# Designing a minibinder against nitrilase NitA

The binder covers an exposed β-strand of the bacterial nitrilase NitA, the loops at either end of it, and a hydrophobic patch alongside. The starting design, 63 residues long, pairs its first strand with the target's and rests its first helix on the patch. All structures and binding outcomes here are computed predictions, not assay results.

Target sequence: MNYKFTGKFKVCAVQAAPAFLNIEQGIEKAINLIKEAAENGAQLIAFPEVWLPGYPWYIWLDSPAGWSKYVQPYYENSLSVESELFDRLCQAAKTYQIHLVMGFSERAAGTLYISQAFINDNGQLLGVHRKLKPTHVERAVYGEGDGSMAVR

Starting binder: MILFSYLFEFAKLSTPEPLIAEVDIFYDPETDEVVITFTDEEGQEATYRVSSEEFEREVLGLN

Modelled complex:
Amino acid sequence: MNYKFTGKFKVCAVQAAPAFLNIEQGIEKAINLIKEAAENGAQLIAFPEVWLPGYPWYIWLDSPAGWSKYVQPYYENSLSVESELFDRLCQAAKTYQIHLVMGFSERAAGTLYISQAFINDNGQLLGVHRKLKPTHVERAVYGEGDGSMAVR
Amino acid sequence: MILFSYLFEFAKLSTPEPLIAEVDIFYDPETDEVVITFTDEEGQEATYRVSSEEFEREVLGLN
């Protein structure tokens, strides 16, 4: 069976700096970027890995003993899928009628995951994907995913 | 997901934030591949090919 299909659409790839260790400012910045992308005709906006709340660069610069001052703030600024702040992302995707792919540090049951959320242009969470194998140093912060996708 | 990996790879070649790109996704029946082409606002293009099997596995499994 031979068939062709063509899918043409406009995407926005976010290159703006994250709001490091400030989840509330990160969400606000994300919503502004979502609005701007939609106003420029994008049908989908994608954020890079762990854009909320930013990459934990300190694991490359300090020893484990020096990491202690970042552990709690990073955990506190990591995002739960069930949170009101996460719901604000879903509502922004609906309000501006744009698909959203969000890279974030996911807080679940005391563990952090490198996660990617897929939210449609009606604000519905389609799924969350957890990275199977963080790099060696990233395992100081994140757990391993199991390859499954959480679907609603 | 493979599509967004390609998108951010293309973004490294493009000028400044945010990247707005047109994406063309189609199936090539001669090679059994999904072909993904990004075109930025300045006309710069990049094309990425992935087997239909791998594309379906990545989309369905989201690994």
């Amino acid at each position: 069976m031979n068939y062709k299909f063509t899918g043409k659409f406009k995407v926005c790839a976010v290159q703006a700096a994250p709001a490091f260790l400030n989840i509330e400012q990160g969400i606000e910045k994300a919503i502004n970027l979502i609005k701007e992308a939609a106003e420029n005709g994008a049908q989908l906006i994608a954020f890079p890995e762990v854009w909320l709340p930013g990459y934990p660069w300190y694991i490359w610069l300090d020893s484990p003993a020096g990491w202690s001052k970042y552990v709690q703030p990073y955990y506190e600024n990591s995002l739960s899928v069930e949170s009101e702040l996460f719901d604000r992302l879903c509502q922004a995707a609906k309000t501006y009628q744009i698909h959203l792919v969000m890279g974030f540090s996911e807080r679940a049951a005391g563990t952090l995951y490198i996660s990617q959320a897929f939210i449609n242009d009606n604000g519905q969470l389609l799924g969350v994907h957890r990275k199977l194998k963080p790099t060696h140093v990233e395992r100081a912060v994140y757990g391993e995913g199991d390859g499954s996708m959480a679907v609603r | 997901m493979i599509l967004f990996s390609y998108l951010f790879e293309f973004a490294k070649l493009s000028t400044p934030e945010p990247l707005i790109a047109e994406v063309d996704i189609f199936y090539d029946p001669e090679t059994d591949e999904v072909v993904i082409t990004f075109t930025d606002e300045e006309g710069q293009e990049a094309t990425y090919r992935v087997s239909s099997e791998e594309f379906e596995r990545e989309v369905l499994g989201l690994n």

Each step makes one or more mutations in the working design, the best binder so far, and is compared with it. Mutations always refer to the binder.

## The paired strand and its neighbors

What happens when F8W, E17L, P18F and N63S are made together? Binder F8 sits on target A13, A46, F47 and P48, while E17 touches target Q15, P18 touches C12, and N63 has no stable partner. The variant underperforms in silico. W8 adds target V14, L17 forms backbone hydrogen bonds with Q15 and A16, and F18 reaches L33, E36 and A37. However, binder A11 and L19 lose their hydrogen bonds to Q15. A larger footprint need not fit better, though no single mutation can be blamed.

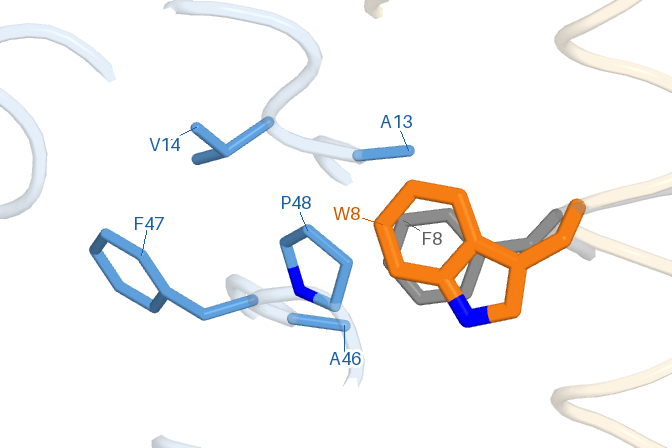
F8W among target A13, V14, A46, F47 and P48, with the old side chain gray, the new one orange and the target blue. Each close-up shows one of several predicted models, with close polar atoms joined by dashes; only those that persist from model to model count as bonds in the text.

How does E17P fare in the loop before the strand, where the glutamate leans on target Q15? The score is essentially unchanged, and the starting design stays. Proline leans on Q15 too, suggesting that the contact needs no charge.

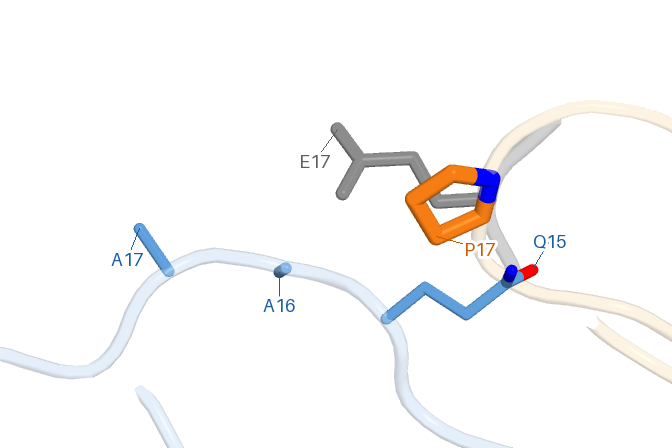
E17P beside target Q15, A16 and A17.

What follows from E22N, V23I, I25K and F26L along the strand? Binder V23 and I25 pack against target F9 and pair their backbones with F9 and G7, respectively, whereas E22 and F26 only graze the target. The set is inferior by the score and yields no reliable bound structure. A charged lysine may suit the aromatic F9 poorly, but its effect is not isolated.

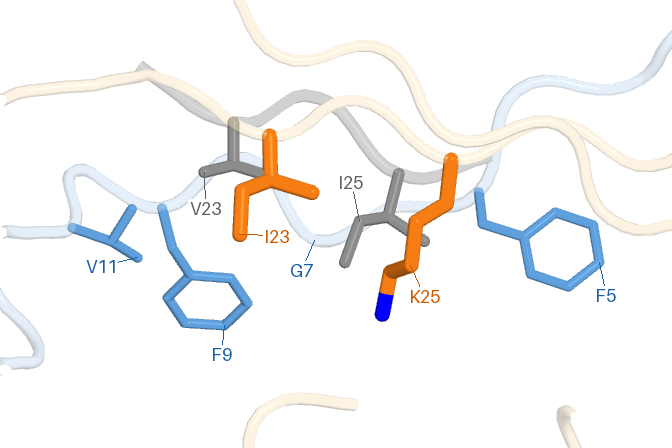
V23I and I25K near target F5, G7, F9 and V11.

What does E17D do, shortening the side chain that touches target Q15? It is computed to be neutral and is not kept. Aspartate still touches Q15 and hydrogen-bonds to the target's A16 backbone. Binder P16 gains a hydrogen bond to Q15 while A11 and L19 lose theirs, so the changes may cancel.

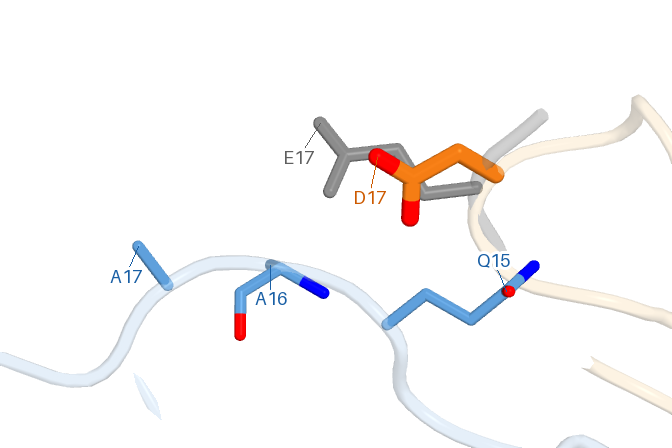
E17D with target Q15, A16 and A17.

## The helix face and the adjoining strand

What is the effect of L7Y, where the helix's leucine nestles against target V11 and A13? It is computed to be strongly unfavorable. The model cannot place the binder with confidence. A rigid ring with a polar hydroxyl probably fits badly where the helix lies close against this nonpolar strand.

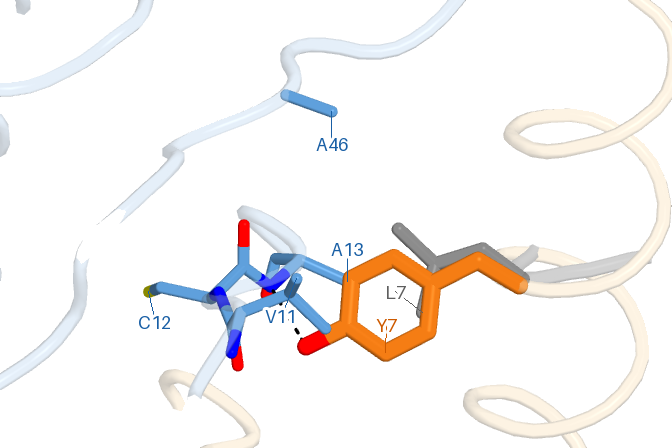
L7Y near target V11, C12, A13 and A46.

How do F8N and P16I act together? Binder F8 covers target A13, A46, F47 and P48, while P16 only brushes Q15. The pair underperforms in silico, leaving the binding geometry uncertain. F8N is the likelier cause, since a small polar amide cannot cover a hydrophobic surface as a phenyl ring does.

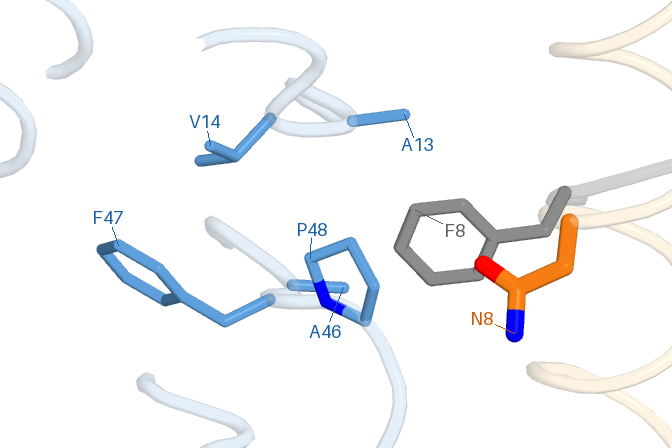
F8N facing target A13, V14, A46, F47 and P48.

What comes of F4Y, adding a hydroxyl to the ring that lies on target L44, A46, V101 and F118? The variant performs about equally in silico and is set aside. Tyrosine keeps A46 and V101, trades L44 and F118 for F47, and hydrogen-bonds to the target backbone at F47 and E49. The new polar bonds may just offset the lost packing.

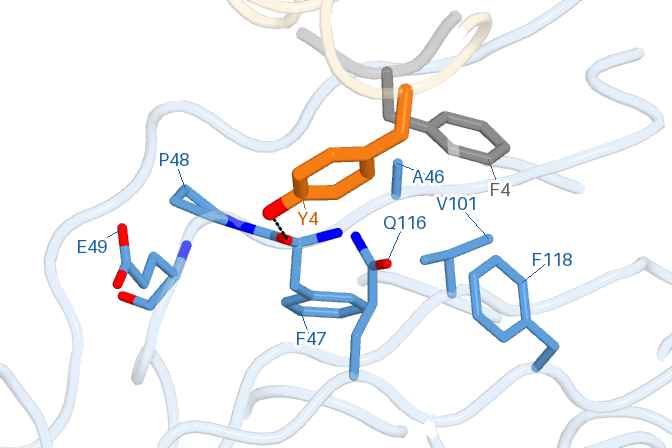
F4Y with target A46, F47, E49, V101 and F118.

Where do L19S, D24G, Y27V and N63T lead? Binder L19 packs on and pairs with target A13, and its backbone also bonds to Q15. D24 touches target K8, Y27 skims F5, and N63 lacks a steady contact. The combination is inferior by the score, with no dependable pose. Serine removes nonpolar surface and glycine can loosen a strand, so either could contribute.

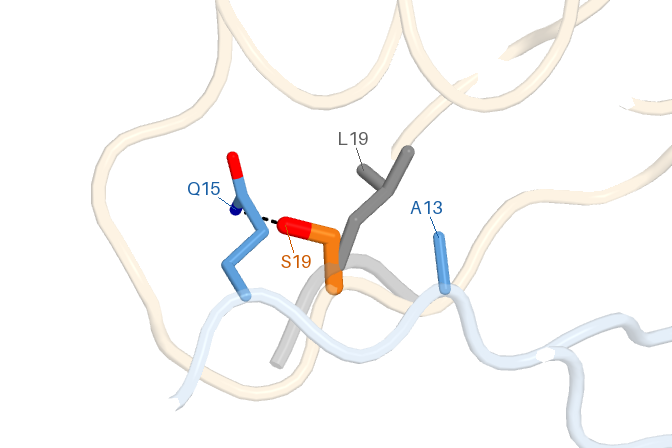
L19S beside target A13 and Q15.

What about L7W, I20M, E22S and Y27F? Binder L7 rests on target V11 and A13, I20 rests on C12, and E22 and Y27 make only glancing contact. The variant underperforms by a wide margin in silico, and its placement is unresolved. Tryptophan is not tested alone, but the L7Y result suggests that position 7 has too little room for a large ring.

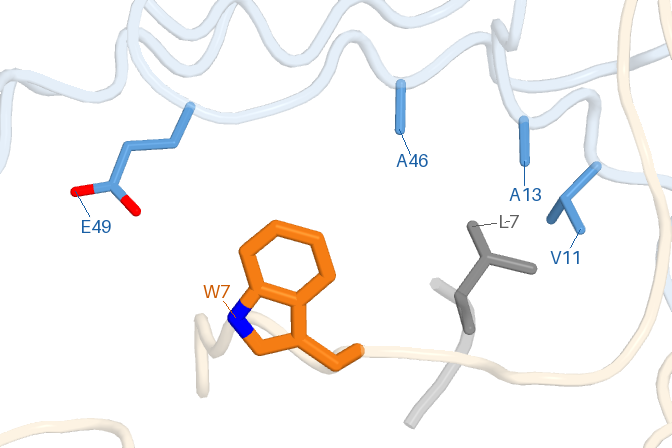
L7W, with the variant laid onto the earlier design's pose, near target V11, A13, A46 and E49.

## The rim and the binder's tail

What changes with P16L and D24K, given that binder P16 grazes target Q15 and D24 lies against K8? The score hardly moves, so neither is adopted. L16 still grazes Q15, K24 makes only faint contact with G7 and K8, and binder P18 slips off C12. Tolerance of the charge reversal suggests that attraction between D24 and K8 contributes little.

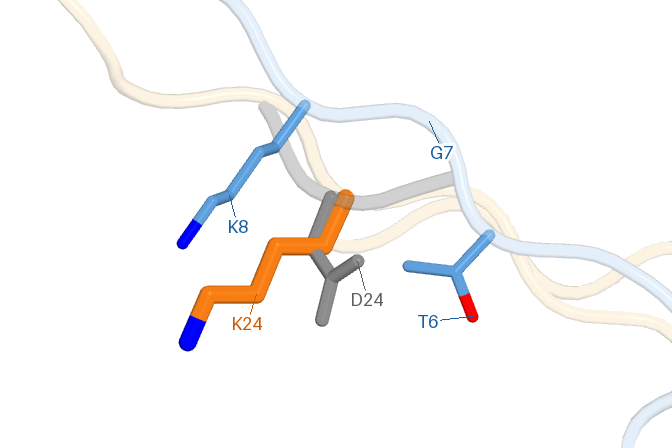
D24K near target T6, G7 and K8.

How does F26Y affect a ring that only skims target F5 and T6? The mutation is computed to make no real difference and is left out. Tyrosine finds no lasting target contact, as might be expected at a peripheral position.

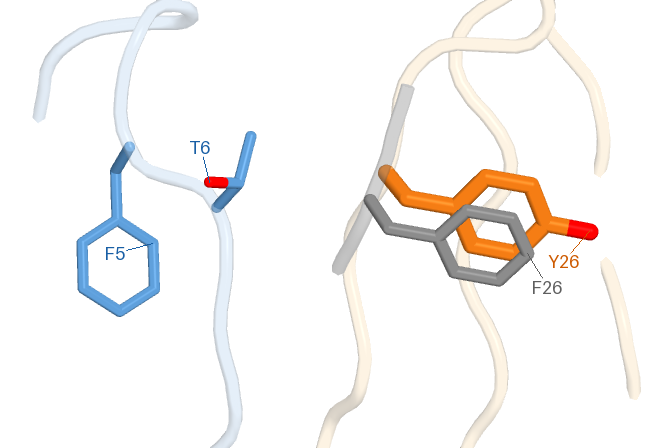
F26Y next to target F5 and T6.

What do G61A and N63Q do at the binder's tail, where neither original residue holds a steady target contact? The pair is superior by the score and enters the working design. A61 lightly touches target M149, and Q63 brushes K4 and V151. Such slight contacts explain little. Alanine may steady the second helix better than glycine, though the two mutations cannot be separated.

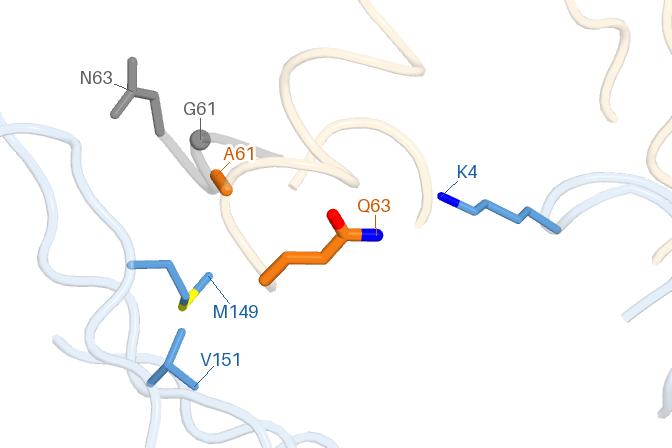
N63Q and G61A near target K4, M149 and V151, with the old binder laid onto the new pose.

## Around the target's A13 and Q15

What results from L19V, when the leucine packs on target A13 and its backbone bonds to A13 and Q15? The mutation is computed to be unfavorable. Valine keeps the backbone pairing with A13 but loses the packing, and both it and binder A11 lose their hydrogen bonds to Q15. In this design, the shorter side chain seems unable to replace leucine's reach.

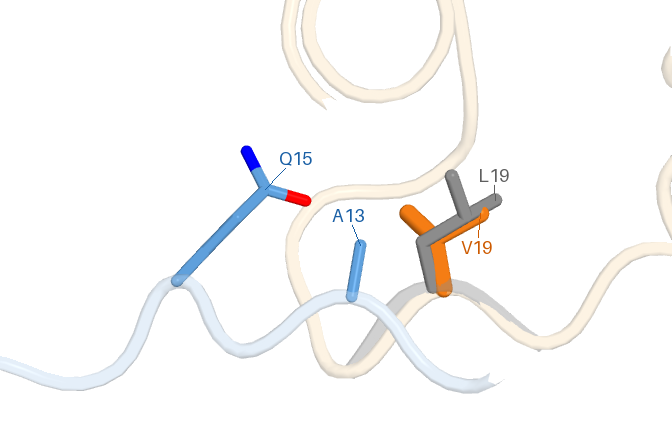
L19V facing target A13 and Q15.

How does the binder respond to M1L, F4L, A11S and E17V? Its M1 touches target F118, F4 covers L44, A46, V101 and F118, A11 bonds to Q15, and E17 touches Q15 and A16. The set is far inferior by the score, and no trustworthy complex emerges. Losing the ring at position 4 is a plausible cause, since tyrosine is tolerated there, but the other mutations may share the blame.

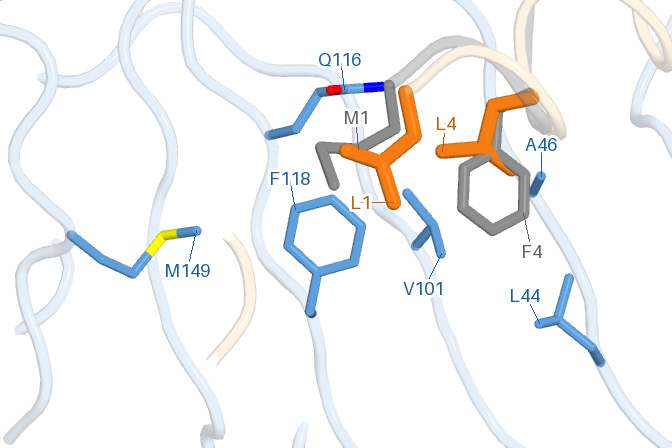
F4L and M1L near target L44, A46, V101, F118 and M149.

What does P16R bring to a loop position that just brushes target Q15? The variant ties with the working design in silico and is not retained. Arginine also only brushes Q15, so the side chain here appears to matter little.

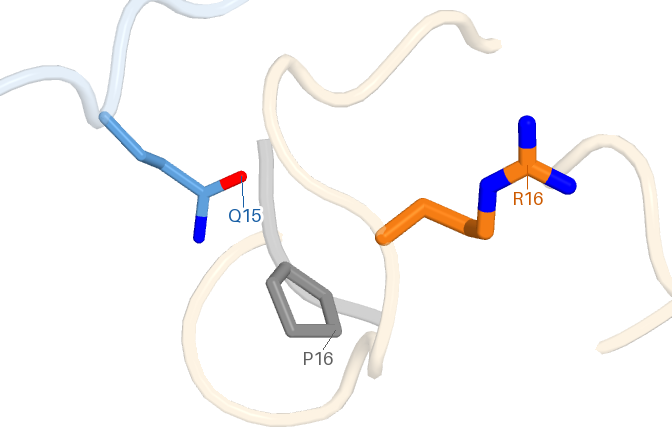
P16R beside target Q15.

What happens with L19Q and L62I? Binder L19 engages target A13 and Q15, while L62 now lies on target F118 and M149. The pair underperforms in silico. I62 keeps both partners, but Q19 retains only the backbone pairing with A13. The resemblance to L19V points to position 19 as the likely cause.

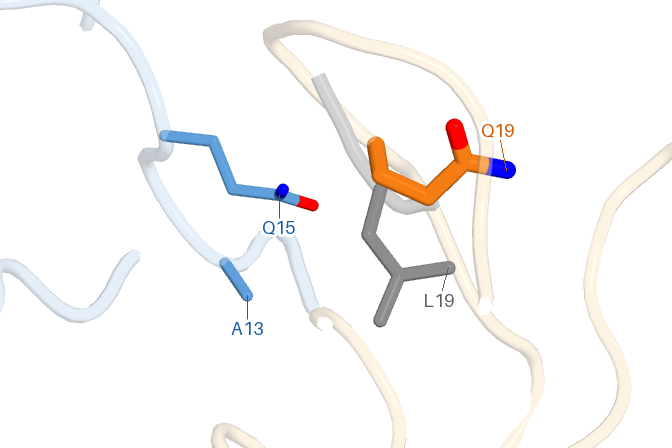
L19Q with target A13 and Q15.

## Along the binder's sheet

What is the effect of P18L at the start of the strand, where proline touches target C12? It is computed to be favorable and joins the working design. Leucine keeps C12 and extends to target V14 and the helix residues L33 and E36, probably burying nonpolar surface beyond proline's reach. The neighborhood also shifts: binder S14 and P16 gain backbone hydrogen bonds to Q15, while L19 loses its bond to Q15 and its packing on A13.

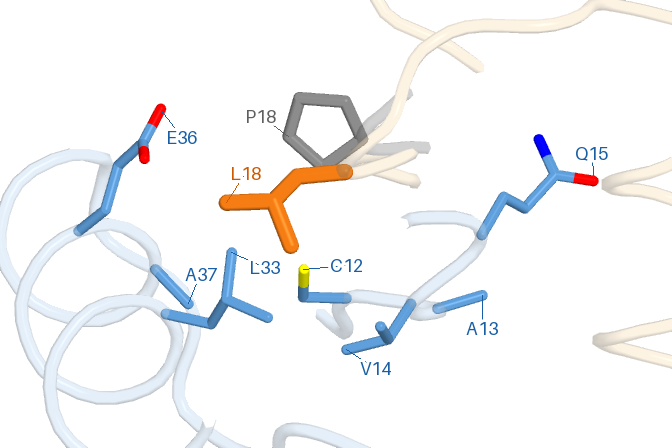
P18L among target C12, V14, L33, E36 and A37.

How do L19V, I25P, Y27P and V59I fare together? Binder L19 now only pairs with target A13. I25 pairs with G7 and packs on F5, T6 and F9, Y27 touches the target's M1 and Y3, and V59 touches F5. The variant outperforms the working design in silico and replaces it.

V19 keeps its pairing and touches Q15. P25, lacking a backbone NH, rests on G7 without pairing, and P27 has no steady contact. I59 stays on F5, while binder L60 gains target Y3 and L62 gains F5 and L44. The second helix may therefore sit better, though no mutation can take sole credit. Valine may cost less now because leucine had already lost the contacts at stake.

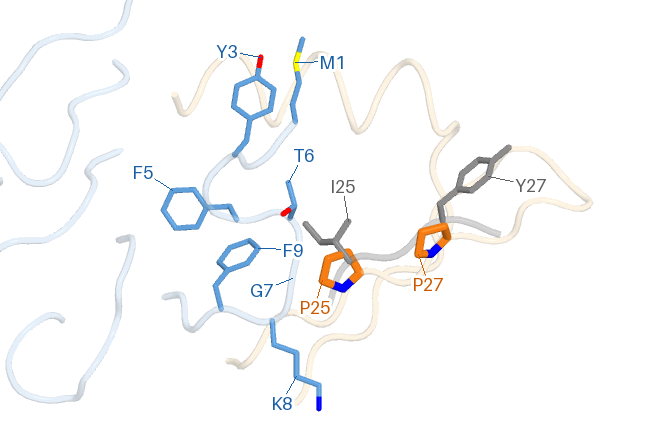
I25P and Y27P near target M1, Y3, F5, T6, G7, K8 and F9.

What does A46R do in the binder's third strand, where the alanine has no regular target contact? It is computed to be highly unfavorable, and the working design stands. Arginine finds no target partner either. The first strand gains some packing, while binder L60 and Q63 lose target Y3 and L62 loses F5. Direct contacts do not explain the drop, but a long charged side chain might disturb the binder's own fold.

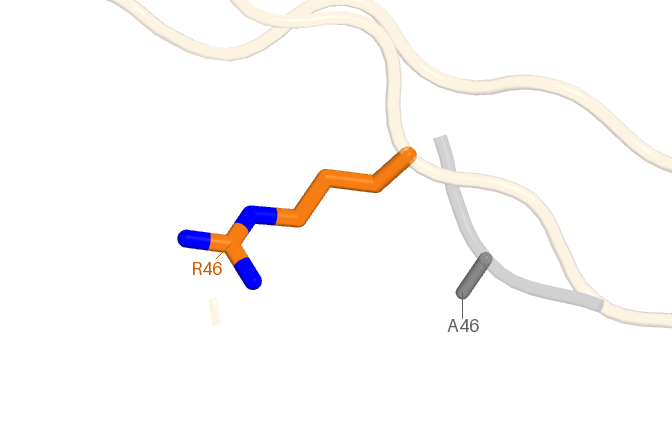
Binder A46R, with no target residue close enough to be drawn.

## What this surface asks of a binder

The best design overall carries P18L, L19V, I25P, Y27P, V59I, G61A and N63Q. It is far superior to the start by the score, and its interface is predicted with confidence.

Final binder: MILFSYLFEFAKLSTPELVIAEVDPFPDPETDEVVITFTDEEGQEATYRVSSEEFEREILALQ

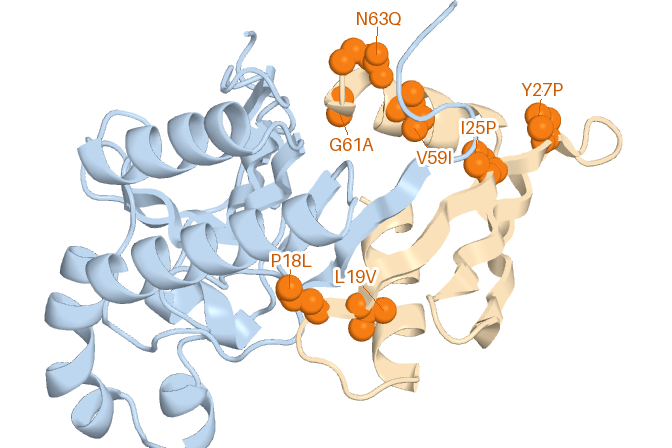
The final complex, with the target pale blue, the binder pale orange and side chains that differ from the start as orange spheres.

The predictions favor a strand whose backbone at binder positions 19, 21 and 23 pairs with target A13, V11 and F9. Leucine at 18 bridges target C12, V14, L33 and E36, with nonpolar I20 on C12 and V23 on F9 and V11. Position 19 suits leucine or, in the final setting, valine. The preceding loop holds target Q15 mainly through its backbone and tolerates varied side chains at 16 and 17.

On the first helix, the predictions favor phenylalanine or tyrosine at 4 over target A46 and V101, leucine at 7 against V11 and A13, and phenylalanine at 8 on A13, A46, F47 and P48. The second helix contributes nonpolar side chains at 59 to 62, covering target Y3, F5, L44, F118 and M149.

The clearest changes to avoid are a large aromatic at binder position 7 and arginine at binder position 46. More tentatively, since these appear only in combinations, the predictions argue against losing the ring at 4 or 8 and against polar side chains at 19 or 25.